# Tuning a minibinder against a bacterial TIR domain protein

The target is the bacterial CD-NTase-associated protein 12/Pycsar effector protein TIR domain-containing protein.

Target sequence: MSKCKFYLIRSKKSEEMVDGLQQIALGCENRADAHGFLWIDAENNIRQIQLLFGEIVLEWFAGKGMKCSRTNRDLEVPEGIGYQKGARILHPLEDTTLIESVLEEVRNAEFPPEWSAKILEKF

Starting binder: GKPKITFEQFEDQMYDVAPFRYINELRRRGEFKDSELSQVPPMPQEEFDELWQQYLDHFGLTLEDAQ

Here is the predicted structure of the unmutated complex.
């Protein structure tokens, strides 16, 4: 019954335009293993969305549509590098039952009001 | 009130956010290979502190409220 509540993470990096896109991170106030990203063009259109719920990564790409993957969040940290946990390898997910349950998570989630309608219409 | 996740859970969330932010930029440019995950830089402490303050602001909390 609890739904993810996403909020905008603002940082100096998120203000930088790279190749015509601004990457904005989303934190989740009530679920530690959930977060996301938006890629916004200069006209404030969403060009790409990435939402993570535990090991499941749900993405949307303008012109390509939805893609669902599993990531290996627990990765071996390279020797001598003290820091970032979790691997970021994406493996395509084809389990339609699991994909649909993640889609339900997205549809029930709260997103920042500035972007909520635009995010939800993609899923 | 309390934050809905602990400080340690928030730390884990941000440690996921930082590498994905970096890796996603490289993947968009076609420059990143999964074999290069060891090259992902750590999050600078200043950035982490800013993100923690933003989380607290979201709940209307101060640093003193969170310890």
């Amino acid at each position: 019954m609890s739904k993810c509540k996403f909020y905008l993470i603002r940082s100096k990096k998120s203000e930088e335009m790279v190749d015509g896109l601004q990457q904005i991170a989303l934190g989740c106030e009530n679920r530690a293993d959930a977060h996301g990203f938006l890629w916004i063009d200069a006209e404030n259109n969403i060009r790409q969305i990435q939402l993570l719920f535990g090991e499941i990564v749900l993405e949307w790409f303008a012109g390509k549509g939805m893609k669902c993957s599993r990531t290996n969040r627990d990765l071996e940290v390279p020797e001598g590098i003290g820091y970032q946990k979790g691997a970021r390898i994406l493996h395509p997910l084809e389990d339609t039952t699991l994909i649909e349950s993640v889609l339900e998570e997205v549809r029930n989630a709260e997103f920042p009001p500035e972007w909520s309608a635009k995010i939800l219409e993609k899923f | 009130g309390k934050p809905k996740i602990t400080f340690e859970q928030f730390e884990d969330q941000m440690y996921d956010v930082a590498p994905f932010r970096y890796i996603n930029e490289l993947r968009r440019r076609g420059e990143f290979k999964d074999s290069e995950l060891s090259q992902v830089p750590p999050m600078p402490q200043e950035e982490f502190d800013e993100l923690w303050q933003q989380y607290l602001d979201h709940f209307g909390l101060t640093l003193e409220d969170a310890q």

The structures and binding effects described here, however plausible, are computed rather than measured.

## The central loop and helix 1

Problem: The first candidate puts D34M into the starting binder, our initial template. Loop residue D34 only grazes target I89. Would this substitution hurt the binder's grip?

Solution: Yes, it is predicted to weaken binding. The candidate cannot be placed reliably on the target, so contacts offer no explanation.

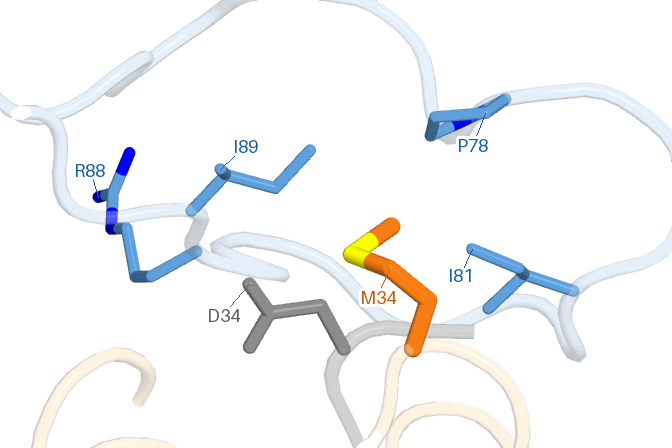
D34M near target I81, R88 and I89, with the old side chain gray, the new one orange and target residues blue. Here and below, any dashes link polar atoms that lie close in one sampled model; some don't hold up in repeat predictions, and the text doesn't count them.

Problem: In helix 1, binder D16 rests against target H35 and forms salt bridges with R73 and R88. Would D16F bind better or worse than the template?

Solution: Neither; predicted binding is about the same, and D16 stays. The candidate's placement is uncertain, leaving open whether anything replaces the salt bridges.

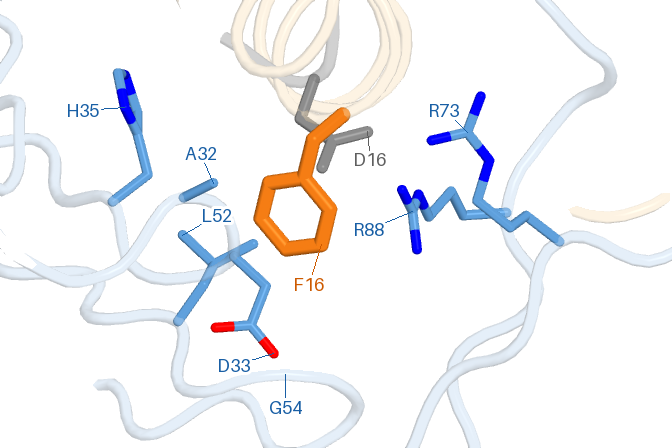
D16F beside target H35, R73 and R88.

Problem: Binder F20, in helix 1, lies against target F37, L52 and R88. Does F20R improve complementarity?

Solution: No, modelled binding is essentially unchanged, and F20 stays. Arginine still meets F37 and L52 and hydrogen-bonds to the target's G86 backbone. Its long hydrocarbon stem may stand in for the ring.

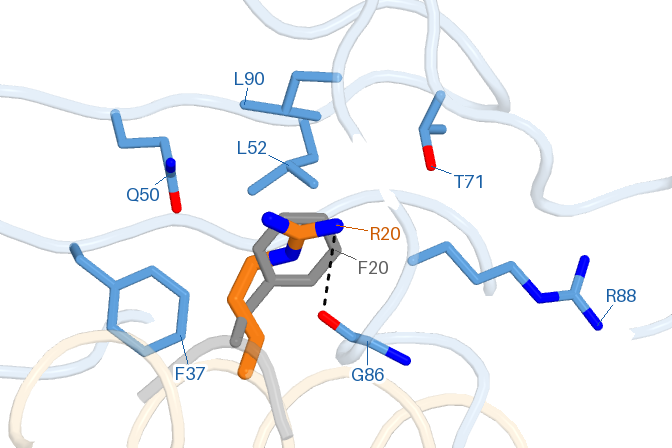
F20R among target F37, L52, G86 and R88.

## The central and N-terminal loops

Problem: Binder S35, in the central loop, makes no lasting target contact. Would S35G loosen the grip?

Solution: No, predicted binding improves greatly, and this candidate becomes the template. The binder shifts, and G35 forms a backbone-to-backbone hydrogen bond with target L90. Binder Y15 gains a backbone hydrogen bond to target R88, while binder R28 trades target L21 and W39 for V18 and a salt bridge with D19. Glycine's flexibility probably lets the two loops pair.

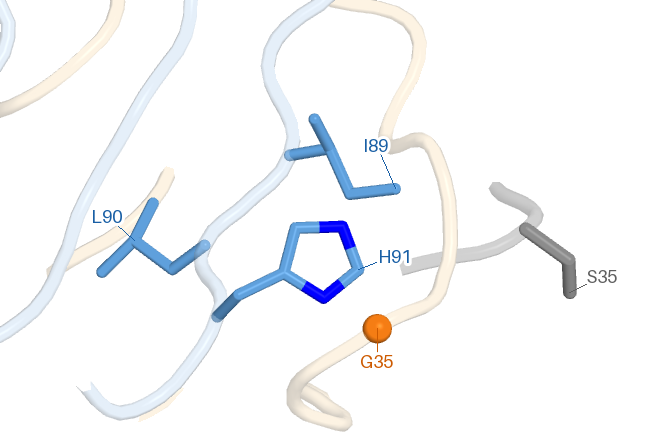
S35G near target I89, L90 and H91, with the old binder laid onto the new pose.

Problem: In the N-terminal loop, binder I5 touches target N30 and R31. Would I5L bind better or worse than the template?

Solution: Better, by prediction, and L5 is carried forward. It keeps both contacts and adds target E29 and A32, although binder V17 loses touch with target F37. Branching farther from the backbone may suit this target loop.

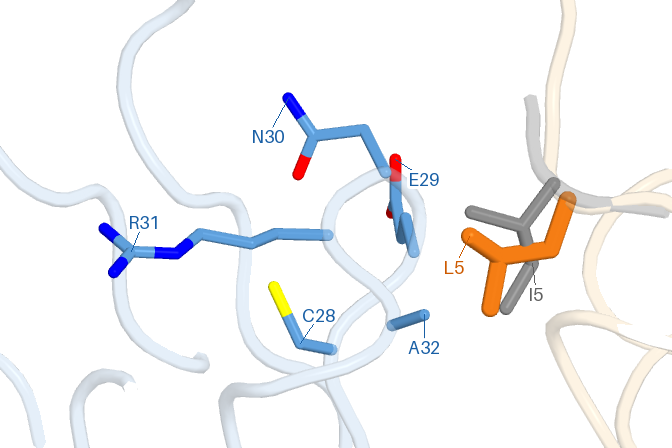
I5L against target E29, N30, R31 and A32.

## Helix 1 and the N-terminal loop

Problem: Binder R21, in helix 1, leans on target F37 but sits near the similarly charged K13. Does R21F improve the fit?

Solution: No, computed binding worsens. Phenylalanine touches K13 and F37, but the binder moves, and its L5 leaves target E29, N30 and R31. That loss may outweigh both the relief of repulsion and new contacts from binder P3 and Q13.

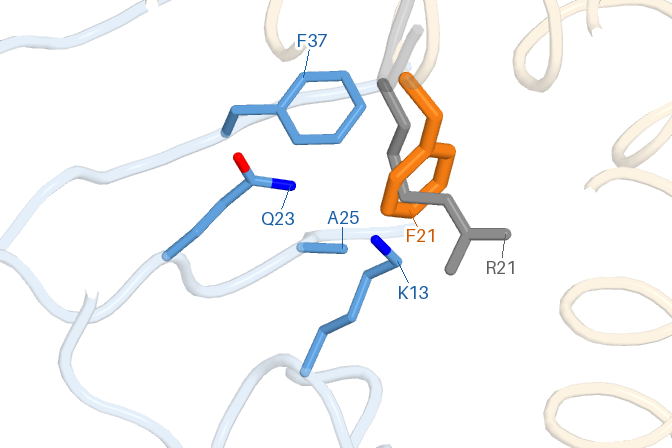
R21F beside target K13 and F37.

Problem: Binder R28, late in helix 1, touches target V18 and pairs with D19. Would R28G hurt the grip?

Solution: Yes, weaker binding is expected. Glycine makes no stable target contact, so the lost packing and salt bridge are likely causes. It may also destabilize the helix.

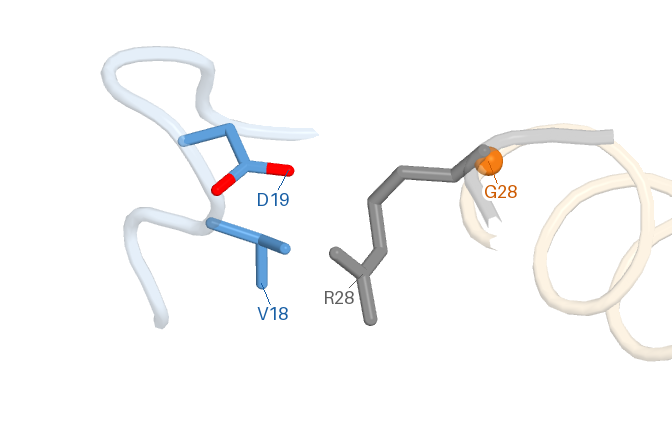
R28G opposite target V18 and D19.

Problem: Binder K4, in the N-terminal loop, just brushes target E29. Would K4P bind better or worse than the template?

Solution: Better in the model, so P4 joins the template. Proline settles against target N30, and its ring may steady the loop that presents binder L5.

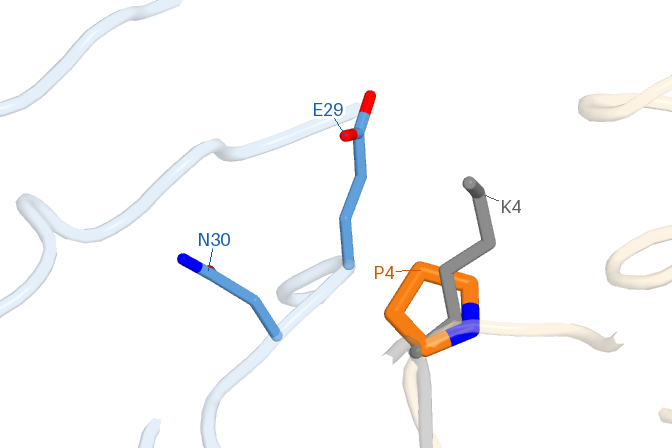
K4P near target E29 and N30.

Problem: In the current template, binder V17 of helix 1 contacts target H35 and F37. Does V17M improve complementarity?

Solution: No, predicted binding holds steady, and V17 stays. Methionine also reaches target I9 and A25, but binder Y15 loses target K85 and R88, and binder F20 loses F37. The gains and losses plausibly cancel.

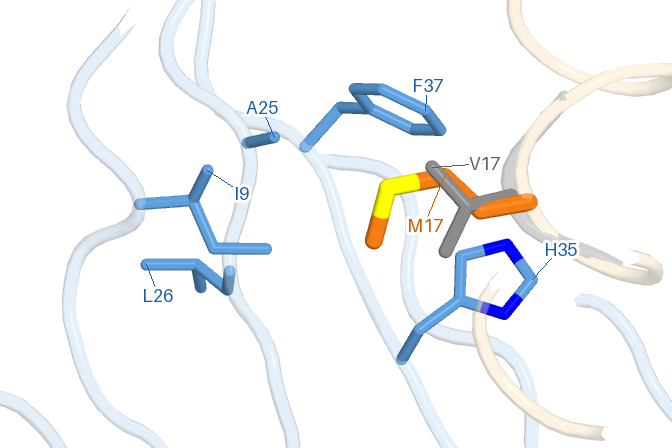
V17M among target I9, A25, H35 and F37.

Problem: Binder P4 now rests on target N30. Would P4L weaken the binder's hold?

Solution: Yes, according to the prediction. Leucine touches both E29 and N30 of the target, yet fares worse, suggesting that proline's backbone restraint matters more than extra contact.

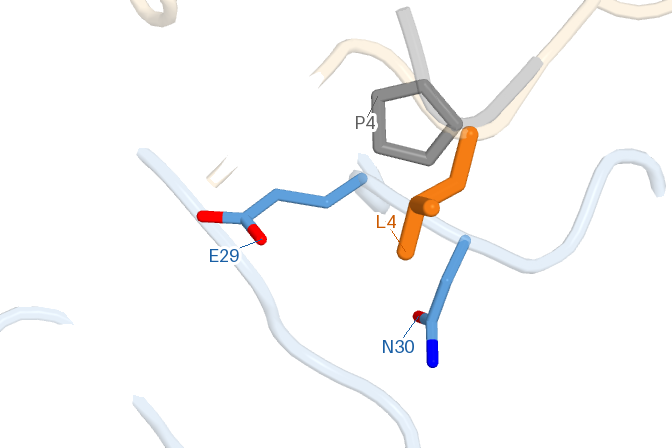
P4L beside target E29 and N30.

Problem: Binder R21 still lies on target F37, close to K13. Would R21A bind better or worse than the template?

Solution: Far worse, as modelled. Alanine scarcely reaches F37, and the binder shifts, gaining backbone hydrogen bonds along its central loop while its P4 and L5 lose target N30, R31 and A32. Since phenylalanine also displaces the binder, arginine's long, flexible side chain may help set the orientation.

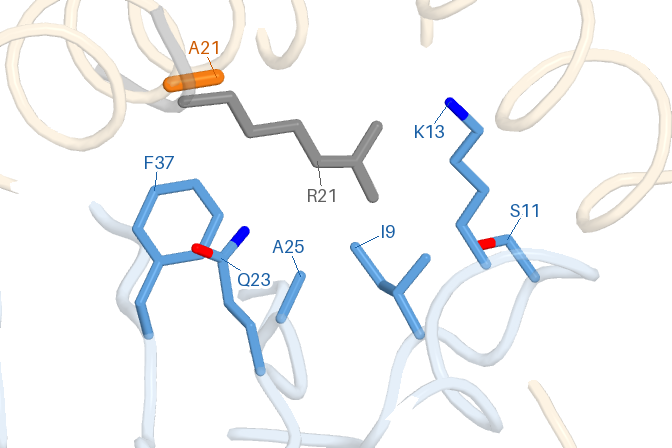
R21A near target K13, Q23 and F37.

Problem: Binder R27, in helix 1, forms a salt bridge with target E59, near the positive K67. Does R27Y improve the fit?

Solution: No, predicted binding worsens. Tyrosine lies against target L90 but gives up the salt bridge, which seems worth more despite the neighboring lysine.

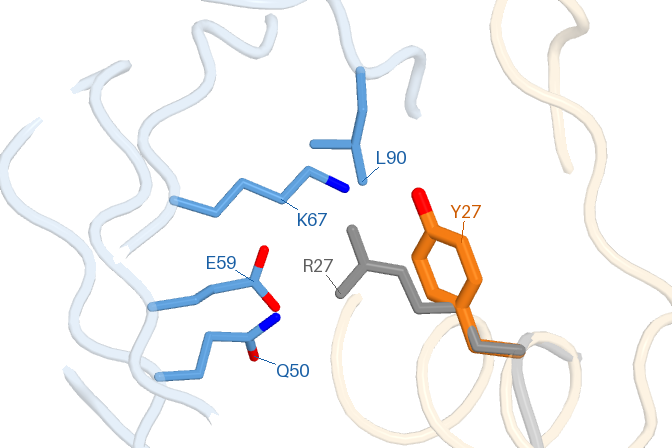
R27Y among target E59, K67 and L90.

Problem: Early in helix 1, binder Q9 sits against target A32. Would Q9S hurt the grip?

Solution: No, binding is expected to hold steady, and the template is unchanged. Serine only skims A32, and binder D16 loses its packing with target H35, so neither contact appears decisive.

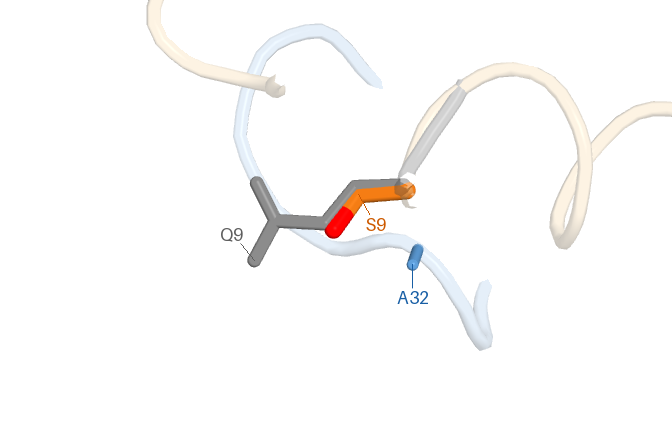
Q9S next to target A32.

## The central loop and helix 2

Problem: Binder V40, in the central loop, lightly touches target Q84 and G86. Would V40Q bind better or worse than the template?

Solution: Neither; the prediction is about the same, and V40 stays. Glutamine makes fuller contact with G86, but this apparently peripheral site may contribute little.

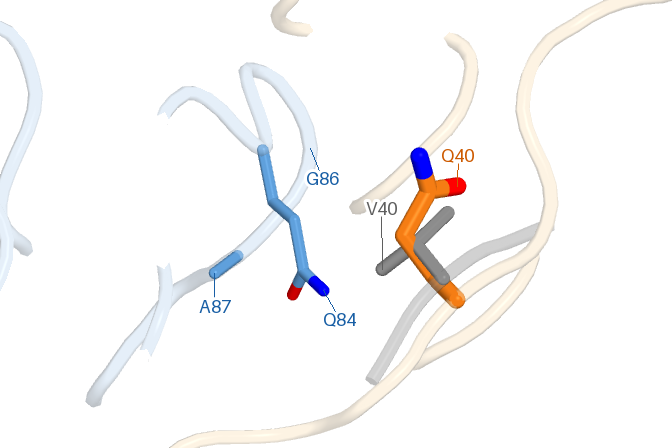
V40Q near target Q84, G86 and A87.

Problem: In helix 2, binder Y55 nestles against target Y7 and E29 and hydrogen-bonds to the E29 backbone. Does Y55R improve complementarity?

Solution: No, computed binding worsens sharply. Arginine hydrogen-bonds to Y7 but loses the tyrosine's interactions. Contacts also change elsewhere, with binder P4 leaving target N30. The ring and its hydroxyl probably anchor this side of the interface.

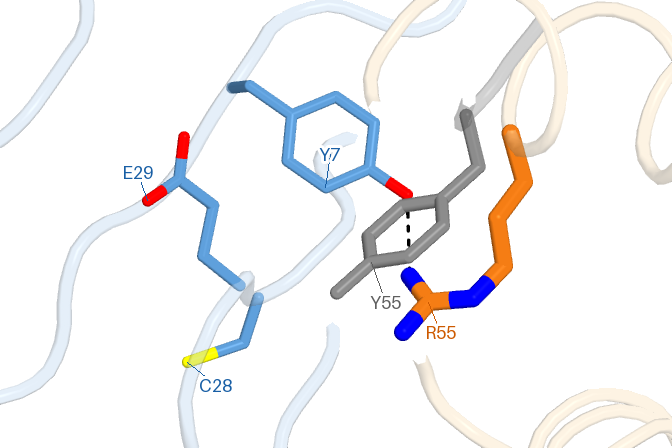
Y55R beside target Y7, C28 and E29.

Problem: Binder S38, in the central loop, shares a backbone-to-backbone hydrogen bond with target R88. Would S38V loosen the grip?

Solution: No, it is predicted to improve binding, and V38 is kept. The hydrogen bond persists, and binder Q39 gains contact with target A87, while binder I23 loses R88. Valine favors an extended backbone, which may support the pairing of the loops.

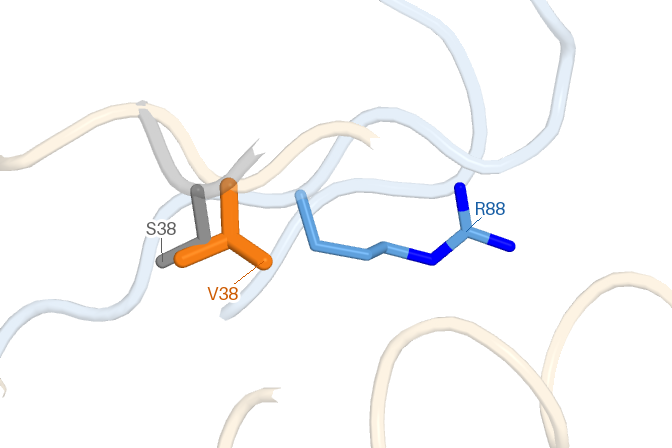
S38V alongside target R88.

## The whole interface

The best design combines K4P, I5L, S35G and S38V. It is predicted to bind far better than the start, with a confidently modelled interface.

Its sequence: GKPPLTFEQFEDQMYDVAPFRYINELRRRGEFKDGELVQVPPMPQEEFDELWQQYLDHFGLTLEDAQ

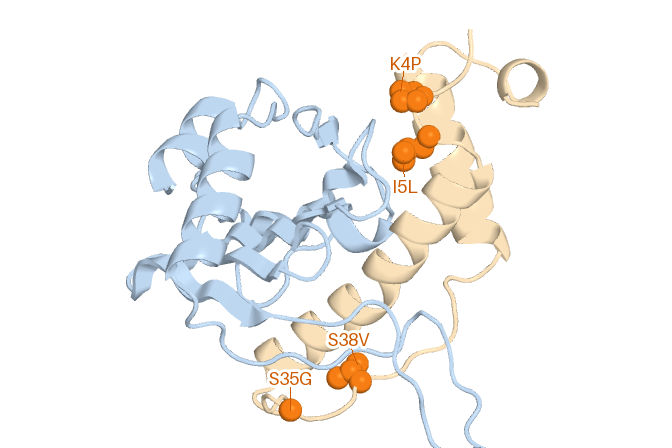
The final complex, with the target pale blue, the binder pale orange and side chains that differ from the start as orange spheres.

The predictions favor a central loop that pairs its backbone with target R88 and L90, helped by glycine at binder position 35 and valine at 38. Against the target's E29 to A32 loop, they favor rigid proline at binder position 4, leucine at 5 and tyrosine at 55, which also meets target Y7. Along helix 1, they favor arginines at 21, 27 and 28, the first lying on target F37 and the others pairing with E59 and D19.

Binder positions 9, 17, 20 and 40 tolerate the substitutions tried without predicted gain, as does 16, with less structural certainty. The changes to avoid are replacing those arginines with the small or aromatic residues tried, exchanging P4 for leucine or D34 for methionine, and above all R21A and Y55R.